Minibinder substitutions against an Emticicia Crp/Fnr family regulator

The target was a Crp/Fnr family transcriptional regulator from Emticicia.

Target sequence: MQQIISTLAAIKPLSPQIQYFLEKKLKNEVFAKKSIIVQPETVNRKIYFIEKGIVRAYFIENGKEHTTWFFKEADIIISVISFFLQKPSNEYIETLEDCVMWSLSYTDLQFLYDNFPEFNYVGRVLTEKYYCLSEIRNYNIRMKSVNERYVFLQQQIPDILHRVPVKHIASHLEIEPETLSRLRAKK

Starting binder: GDEDDELDRRYLPKMNLKDLQQYMPFLVYDAREKGRDAAAEQAKKELEAARDSPEEMRAVFKKFKGV

The two are predicted to dock like this:
């Protein structure tokens, strides 16, 4: 819990009533490796903060998995459209190792925004951060080579080769696992 | 439980009157989310009666903890 409180406080100091609310409402959730946190046709009702572990987001189209991104310690994860619009998700969020997380419900987050206006600054800064990261990833898909996207992924998650199965990294890069193995051998 | 008591001891004394007034809706909100509508209505009533007194407000928060 202290890791997430400290992360939020670094954006803007938290009043005693906001800290009290967060400590009462944040729930510790422990997930075994390969747990499905969010799946298609369900509404994502919680925002998650990763204390320990790695997860991936992916969707299935024509029987094939398409891994969109990986999230690690100190990241916030949601199925974005599902969580903010409170509509069924189109994607999976799956743990790739044993994870420790802290969750807050959508309704508790809205209560924070509605009743503690200063917390909206924290929400805006985080939303802007993740929106920019999403736009960078979208730009990279369109404008960067496979090798450049692989380098970017390693910069974002330095330990990814030891923590994430080759098949999921290959799925993200839209290449075959054998091609990824050849890229890794050159380094 | 004991964890709720520890949070109350840590945070309620740090809240001035404006902080306590800002926090009043939470006690009612939390009770309603837990399906305790009668307790929520009683807490709302007591908080409104106590709204100008930090010590009285703290007492209401402690009375309805875990509601």
């Amino acid at each position: 819990m202290q890791q997430i409180i400290s992360t939020l406080a670094a954006i803007k100091p938290l009043s005693p009533q906001i800290q009290y609310f967060l400590e009462k409402k944040l729930k510790n959730e422990v997930f075994a490796k390969k747990s499905i946190i969010v799946q298609p046709e369900t509404v994502n009702r919680k925002i998650y903060f990763i204390e320990k572990g790695i997860v991936r987001a992916y969707f299935i189209e024509n029987g094939k998995e398409h891994t969109t991104w990986f999230f690690k310690e100190a990241d916030i994860i949601i199925s974005v459209i599902s969580f903010f619009l409170q509509k069924p998700s189109n994607e999976y969020i799956e743990t790739l190792e044993d994870c420790v997380m802290w969750s807050l419900s959508y309704t508790d987050l809205q209560f924070l925004y509605d009743n503690f206006p200063e917390f909206n600054y924290v929400g805006r800064v985080l939303t802007e951060k993740y929106y920019c990261l999403s736009e960078i990833r979208n730009y990279n898909i369109r404008m960067k080579s496979v090798n450049e996207r692989y380098v970017f992924l390693q910069q974002q998650i330095p330990d990814i080769l030891h923590r994430v199965p080759v098949k999921h990294i290959a799925s993200h890069l839209e290449i075959e696992p054998e091609t990824l193995s050849r890229l890794r051998a050159k380094k | 439980g004991d964890e709720d008591d520890e949070l109350d001891r840590r945070y309620l004394p740090k809240m001035n009157l404006k902080d306590l007034q800002q926090y009043m809706p939470f006690l009612v909100y939390d009770a309603r989310e837990k399906g305790r509508d009668a307790a929520a209505e009683q807490a709302k009533k007591e908080l409104e009666a106590a709204r100008d007194s930090p010590e009285e407000m703290r007492a209401v928060f402690k009375k309805f903890k875990g509601v």

All structures and effects on binding were computed rather than measured, with each outcome reflecting how a structure prediction model judged the interface.

Following L7R+L27A, the binder was predicted to bind less tightly than the starting design, which remained the incumbent. Binder Leu7, in helix 1, had rested against target Tyr20, Glu23 and Lys24, while binder Leu27, in helix 2, had no consistent target contact. The mutant could not be placed reliably on the target, leaving the cause unclear.

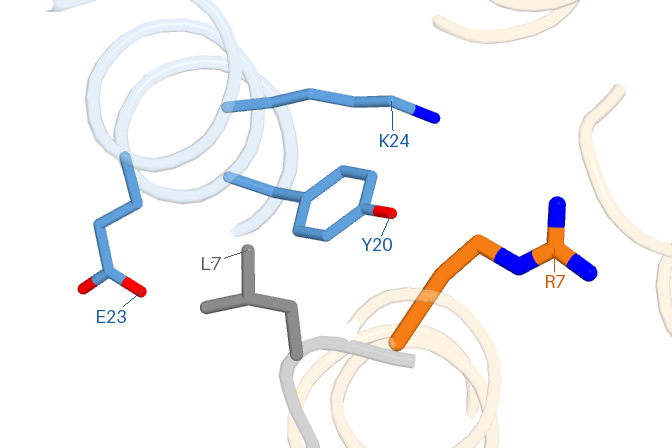
L7R beside target Tyr20, Glu23 and Lys24, with the old side chain gray, the new one orange and target residues blue. Dashes in these pictures mark polar contacts in a single prediction; only those that persist from model to model count as bonds in the text.

Computationally, the binder carrying L7R+M57L+K65R bound far more favorably and became the incumbent. Binder Arg7 kept the leucine's packing partners, and binder Leu57 in helix 4 stayed off the interface. In the binder's terminal loop, Arg65 gained a hydrogen bond through its backbone to target Lys24. No single substitution could be credited, but the tolerance of L7R here suggested that L27A had caused the earlier setback.

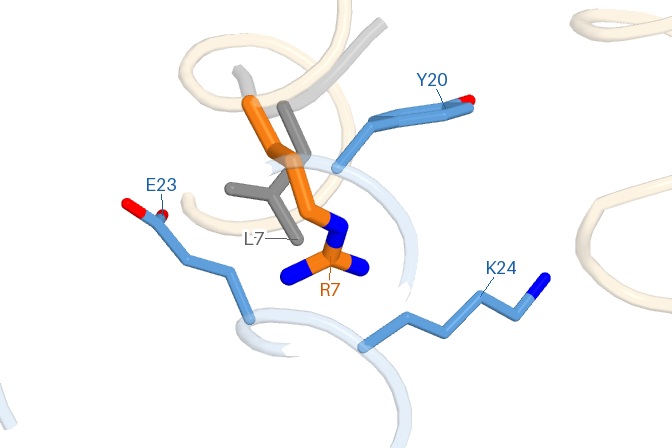
L7R with target Tyr20, Glu23 and Lys24.

It seemed that Q22H+E33L left predicted affinity much lower, and the incumbent stood. In binder helix 2, Gln22 had hydrogen bonded to target Gln17, Glu118 and the Asn115 backbone. Binder Glu33 had formed a salt bridge with target Lys25 and a hydrogen bond with target Thr107. No dependable complex emerged, perhaps because histidine could not match glutamine's geometry or because leucine lacks a charged group.

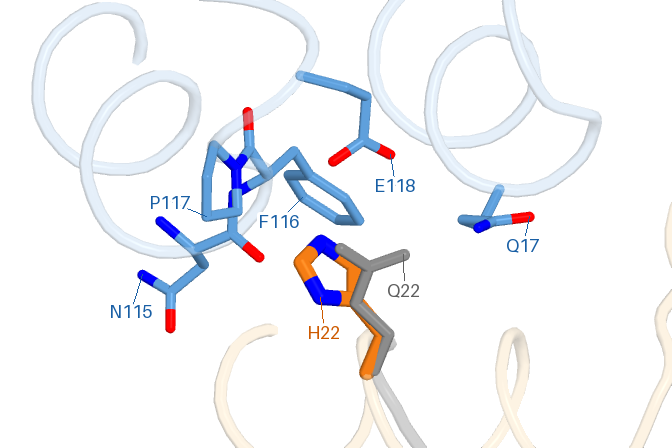
Q22H, overlaid on the earlier design's pose, near target Gln17, Asn115, Phe116 and Glu118.

For the binder carrying R10E+Q22N+Y29N, modelled association was strongly disfavored, and the mutant was dropped. R10E put a negative charge where helix 1 had paired with target Glu23. Q22N shortened a hydrogen-bonding side chain, and Y29N removed a helix 2 ring that lay against target Phe111 and hydrogen bonded to target Thr107 and Asp108. Any of these could have mattered, and the binding mode was too uncertain to inspect.

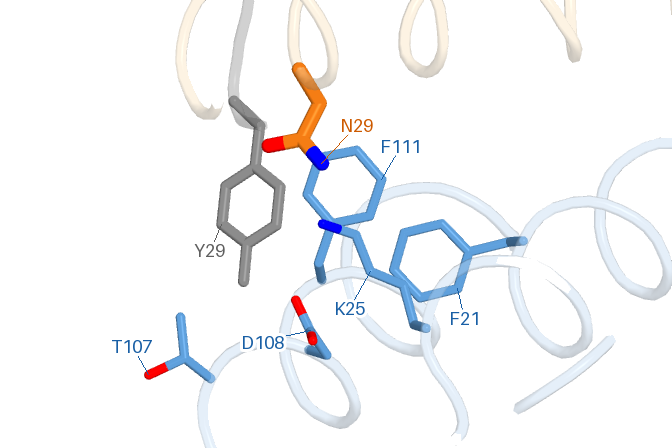
Y29N with target Thr107, Asp108 and Phe111.

Following Y23L, the binder was expected to bind more tightly, and it became the incumbent. Binder Tyr23 in helix 2 had touched target Gln17, Tyr20, Phe21 and Phe116. Leucine kept only target Gln17 and Tyr20, while binder Phe26 newly reached target Tyr20. The smaller hydrophobic side chain may have let neighboring rings settle better on this aromatic patch.

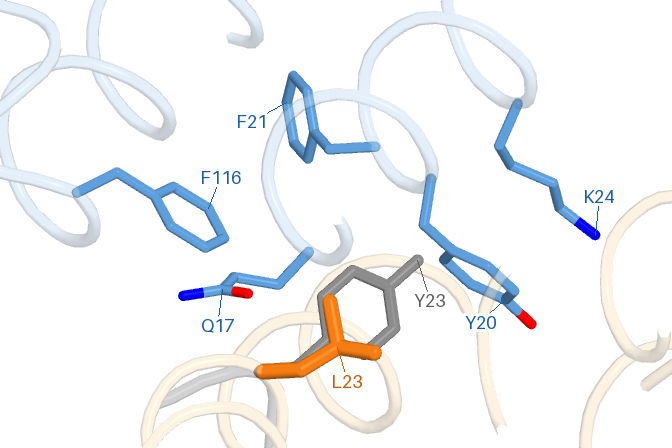
Y23L among target Gln17, Tyr20, Phe21 and Phe116.

Computationally, the D30E+A49E mutant bound comparably to the incumbent and was not kept. Binder Asp30 in helix 2 had formed salt bridges with target Lys24 and Lys25, whereas the longer glutamate paired with and lay against Lys24 alone. Binder position 49, in helix 3, stayed off the interface. Keeping a negative charge near the lysines was apparently enough.

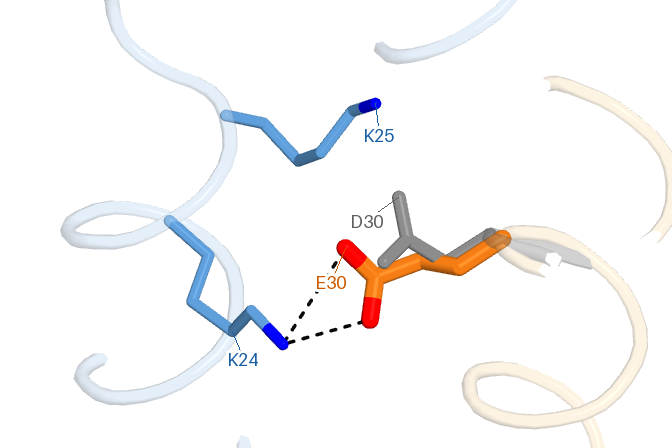
D30E beside target Lys24 and Lys25.

D19Q+L47F appeared to leave predicted affinity lower, so the incumbent stayed. Binder Gln19 in helix 2 still touched target Gln17 but lacked the aspartate's hydrogen bond to it, and binder Leu23 gained contact with target Phe116. Binder position 47 in helix 3 made no lasting target contact, so any effect of the bulkier phenylalanine was presumably indirect.

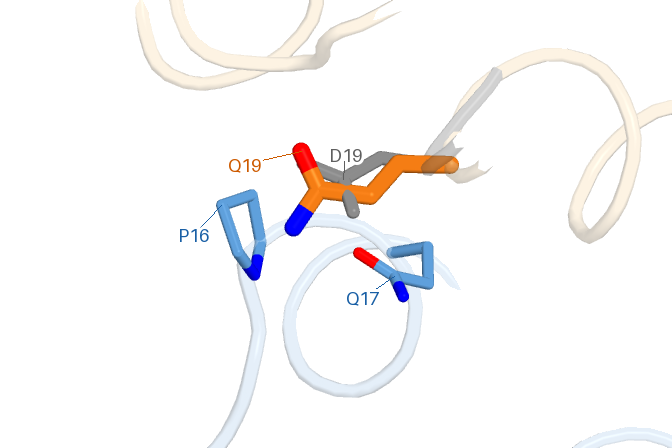
D19Q with target Pro16 and Gln17.

For the P25I+D30E mutant, computed association was heavily disfavored, and neither substitution was retained. Binder Pro25 in helix 2 had only grazed target Phe111 and Asn115, and isoleucine packed more fully against both. Binder Glu30 again paired only with target Lys24. Because D30E had been tolerated earlier, suspicion fell on P25I despite its added packing.

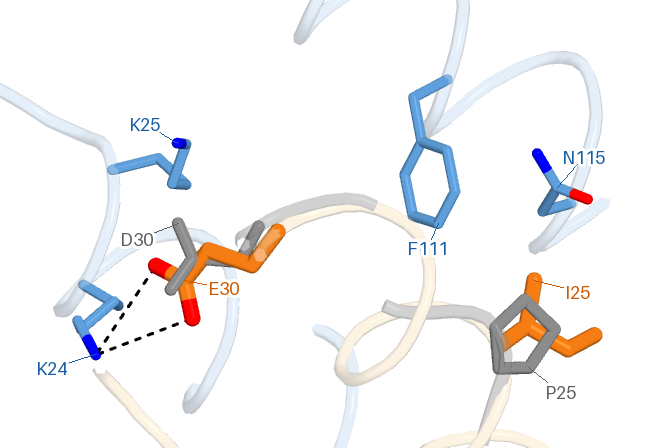
D30E and P25I with target Lys24, Lys25, Phe111 and Asn115.

Following P25I alone, the binder was predicted to bind far less tightly and was discarded. Binder Ile25 lay against target Phe111 and binder Tyr29 gained packing with target Thr107, but binder Glu33 lost its salt bridge to target Lys25. Proline restricts the backbone and can bend a helix, so it may have shaped helix 2 to fit the target.

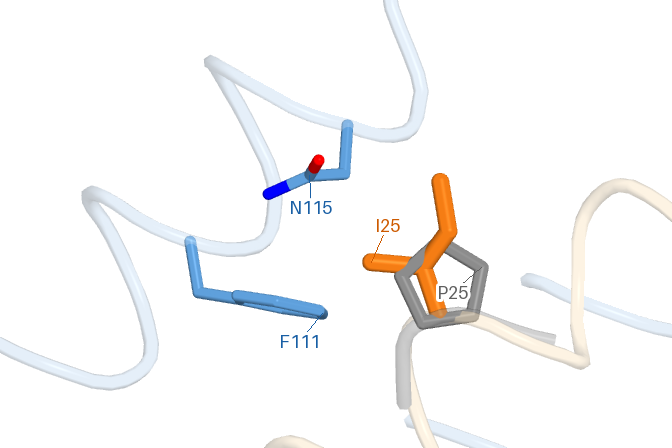
P25I beside target Phe111 and Asn115.

Computationally, the binder carrying only D19Q bound about as well as the incumbent, which was retained. The hydrogen bond to target Gln17 again disappeared, and binder Leu23 again reached target Phe116. That bond therefore looked dispensable, which implicated L47F in the earlier decline, possibly through crowding within the binder's fold.

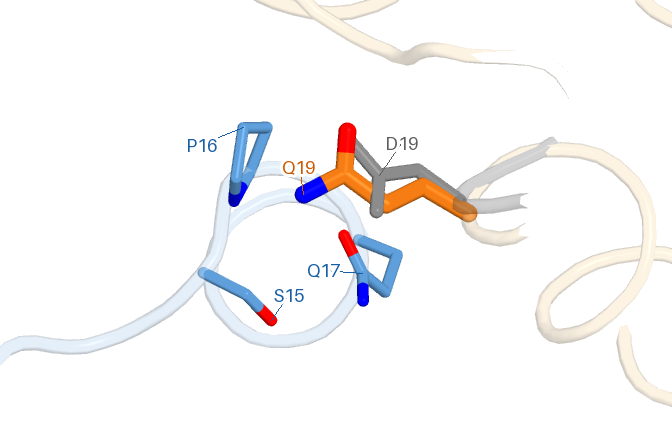
D19Q near target Ser15, Pro16 and Gln17.

It seemed that R7A left predicted affinity about where it was, and the arginine stayed. Alanine kept contact with target Tyr20 but not Glu23 or Lys24, and it removed a positive charge from beside that lysine. Target Lys24 then paired with binder Asp8 instead of binder Asp30. Lost packing and relieved repulsion may have cancelled out.

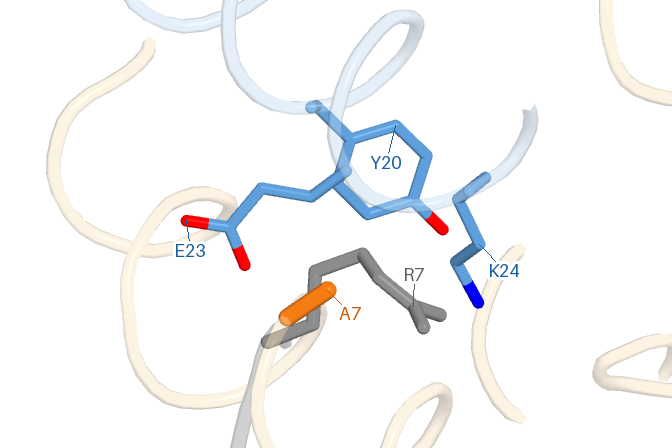
R7A with target Tyr20, Glu23 and Lys24.

For the binder carrying D4E+M15L, modelled association was greatly disfavored, and the incumbent held. Binder Met15, in the loop between helices 1 and 2, had spanned target Pro16, Gln17 and Tyr20. The shorter, branched leucine no longer reached target Tyr20, and neither did binder Leu12. In helix 1, D4E gave up only a glancing contact with target Lys24. Losing methionine's reach seemed the likelier cause, although the substitutions were not separated.

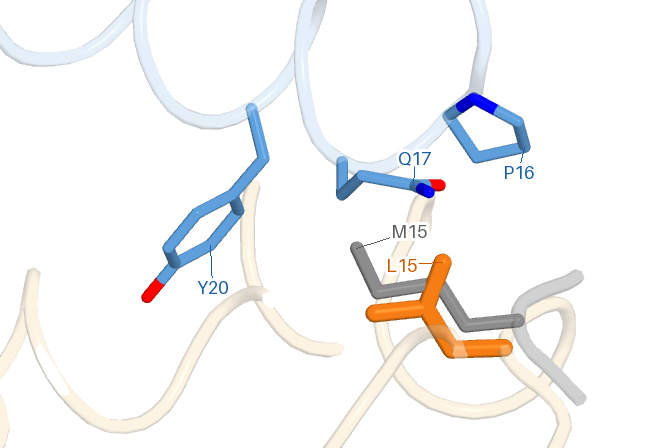
M15L against target Pro16, Gln17 and Tyr20.

Following D8Q+D19Q, the binder was expected to bind more tightly, and both substitutions entered the incumbent. Binder Gln8 in helix 1 preserved the aspartate's hydrogen bond to target Tyr20 and also packed against that residue, although binder Leu12 lost contact with it. Binder Gln19 touched target Gln17 without a hydrogen bond. Since D19Q alone had been neutral, the gain pointed to D8Q, whose longer, uncharged side chain plausibly suited an aromatic neighbor.

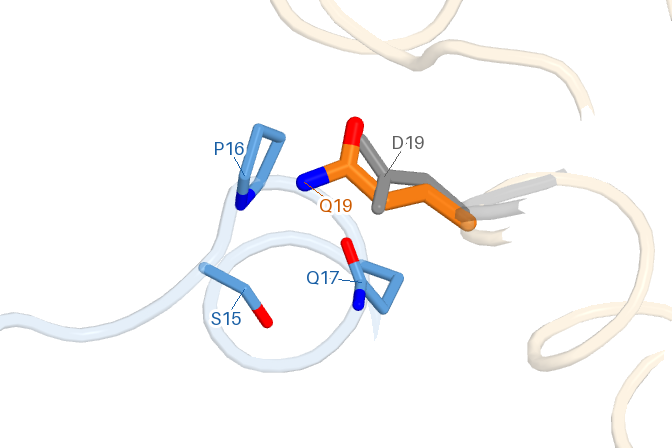
D19Q alongside target Ser15, Pro16 and Gln17.

Computationally, the binder carrying P25I on this new background bound far less favorably and was set aside. Contact with target Phe111 persisted, but hydrogen bonds from binder Gln8, Gln22 and Arg65 to target Tyr20, Glu118 and Lys24, respectively, were lost. Such scattered losses fitted the idea that proline helped position the wider interface.

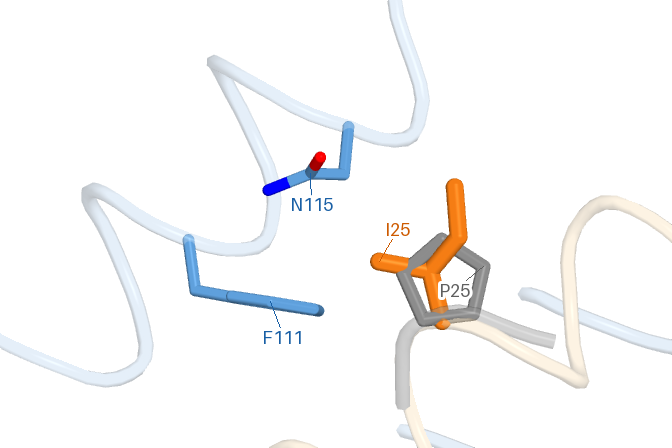
P25I with target Phe111 and Asn115.

Q19L+P25S+F26L appeared to leave predicted affinity much lower, and the incumbent was unchanged. Binder Phe26 in helix 2 had nestled among target Tyr20, Phe21, Lys24, Lys25 and Phe111, a surface that leucine probably could not cover. The mutant also lost the proline and the polar side chain next to target Gln17. It gave no trustworthy bound structure, and the three effects could not be told apart.

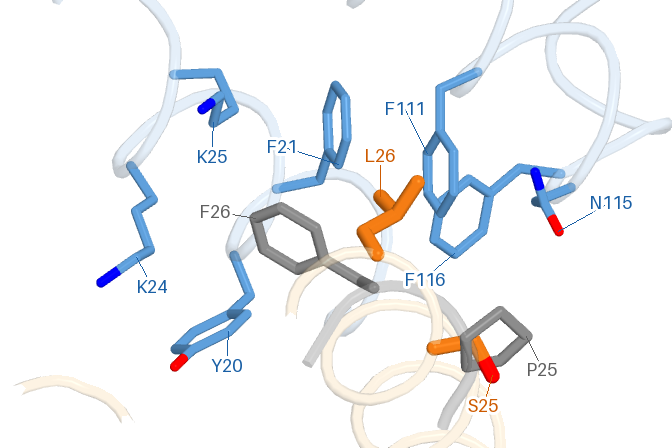
F26L and P25S, overlaid on the earlier design's pose, near target Tyr20, Phe21, Lys24, Lys25 and Phe111.

The best design overall carried L7R+D8Q+D19Q+Y23L+M57L+K65R. Its interface was modelled with confidence, and it was predicted to bind far better than the starting design.

Final binder: GDEDDERQRRYLPKMNLKQLQQLMPFLVYDAREKGRDAAAEQAKKELEAARDSPEELRAVFKKFRGV

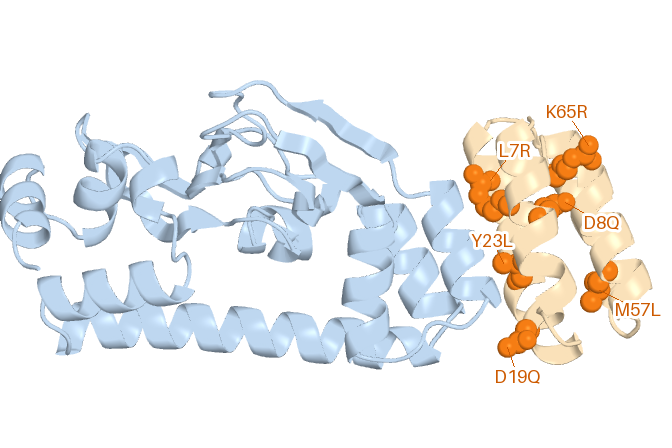
The final complex, with the target pale blue, the binder pale orange and side chains that differ from the start as orange spheres.

The predictions favored hydrophobic cover over target Tyr20, Phe21, Phe111 and Phe116, bordered by polar contacts. On the binder, the clearest preferences were proline at 25, leucine over tyrosine at 23 and, alongside Gln19, glutamine over aspartate at 8. The binder's flexible Met15, hydrogen-bonding Gln22 and aromatic Phe26 and Tyr29 also looked worth keeping, though they were changed only in combinations. Binder Tyr11, never varied, packed along target Pro16 and Tyr20 and hydrogen bonded to target Gln19 and Glu23.

The favored designs also matched charges, with binder Arg10 facing target Glu23 and acidic binder residues 4, 30 and 33 facing target Lys24 and Lys25. Binder position 7 accepted arginine or alanine, 19 aspartate or glutamine, and 30 either acid. The predictions argued most firmly against isoleucine at binder position 25, and more tentatively against stripping the polar contacts or resizing binder Leu27 and Leu47, which lay off the interface but may have supported the fold.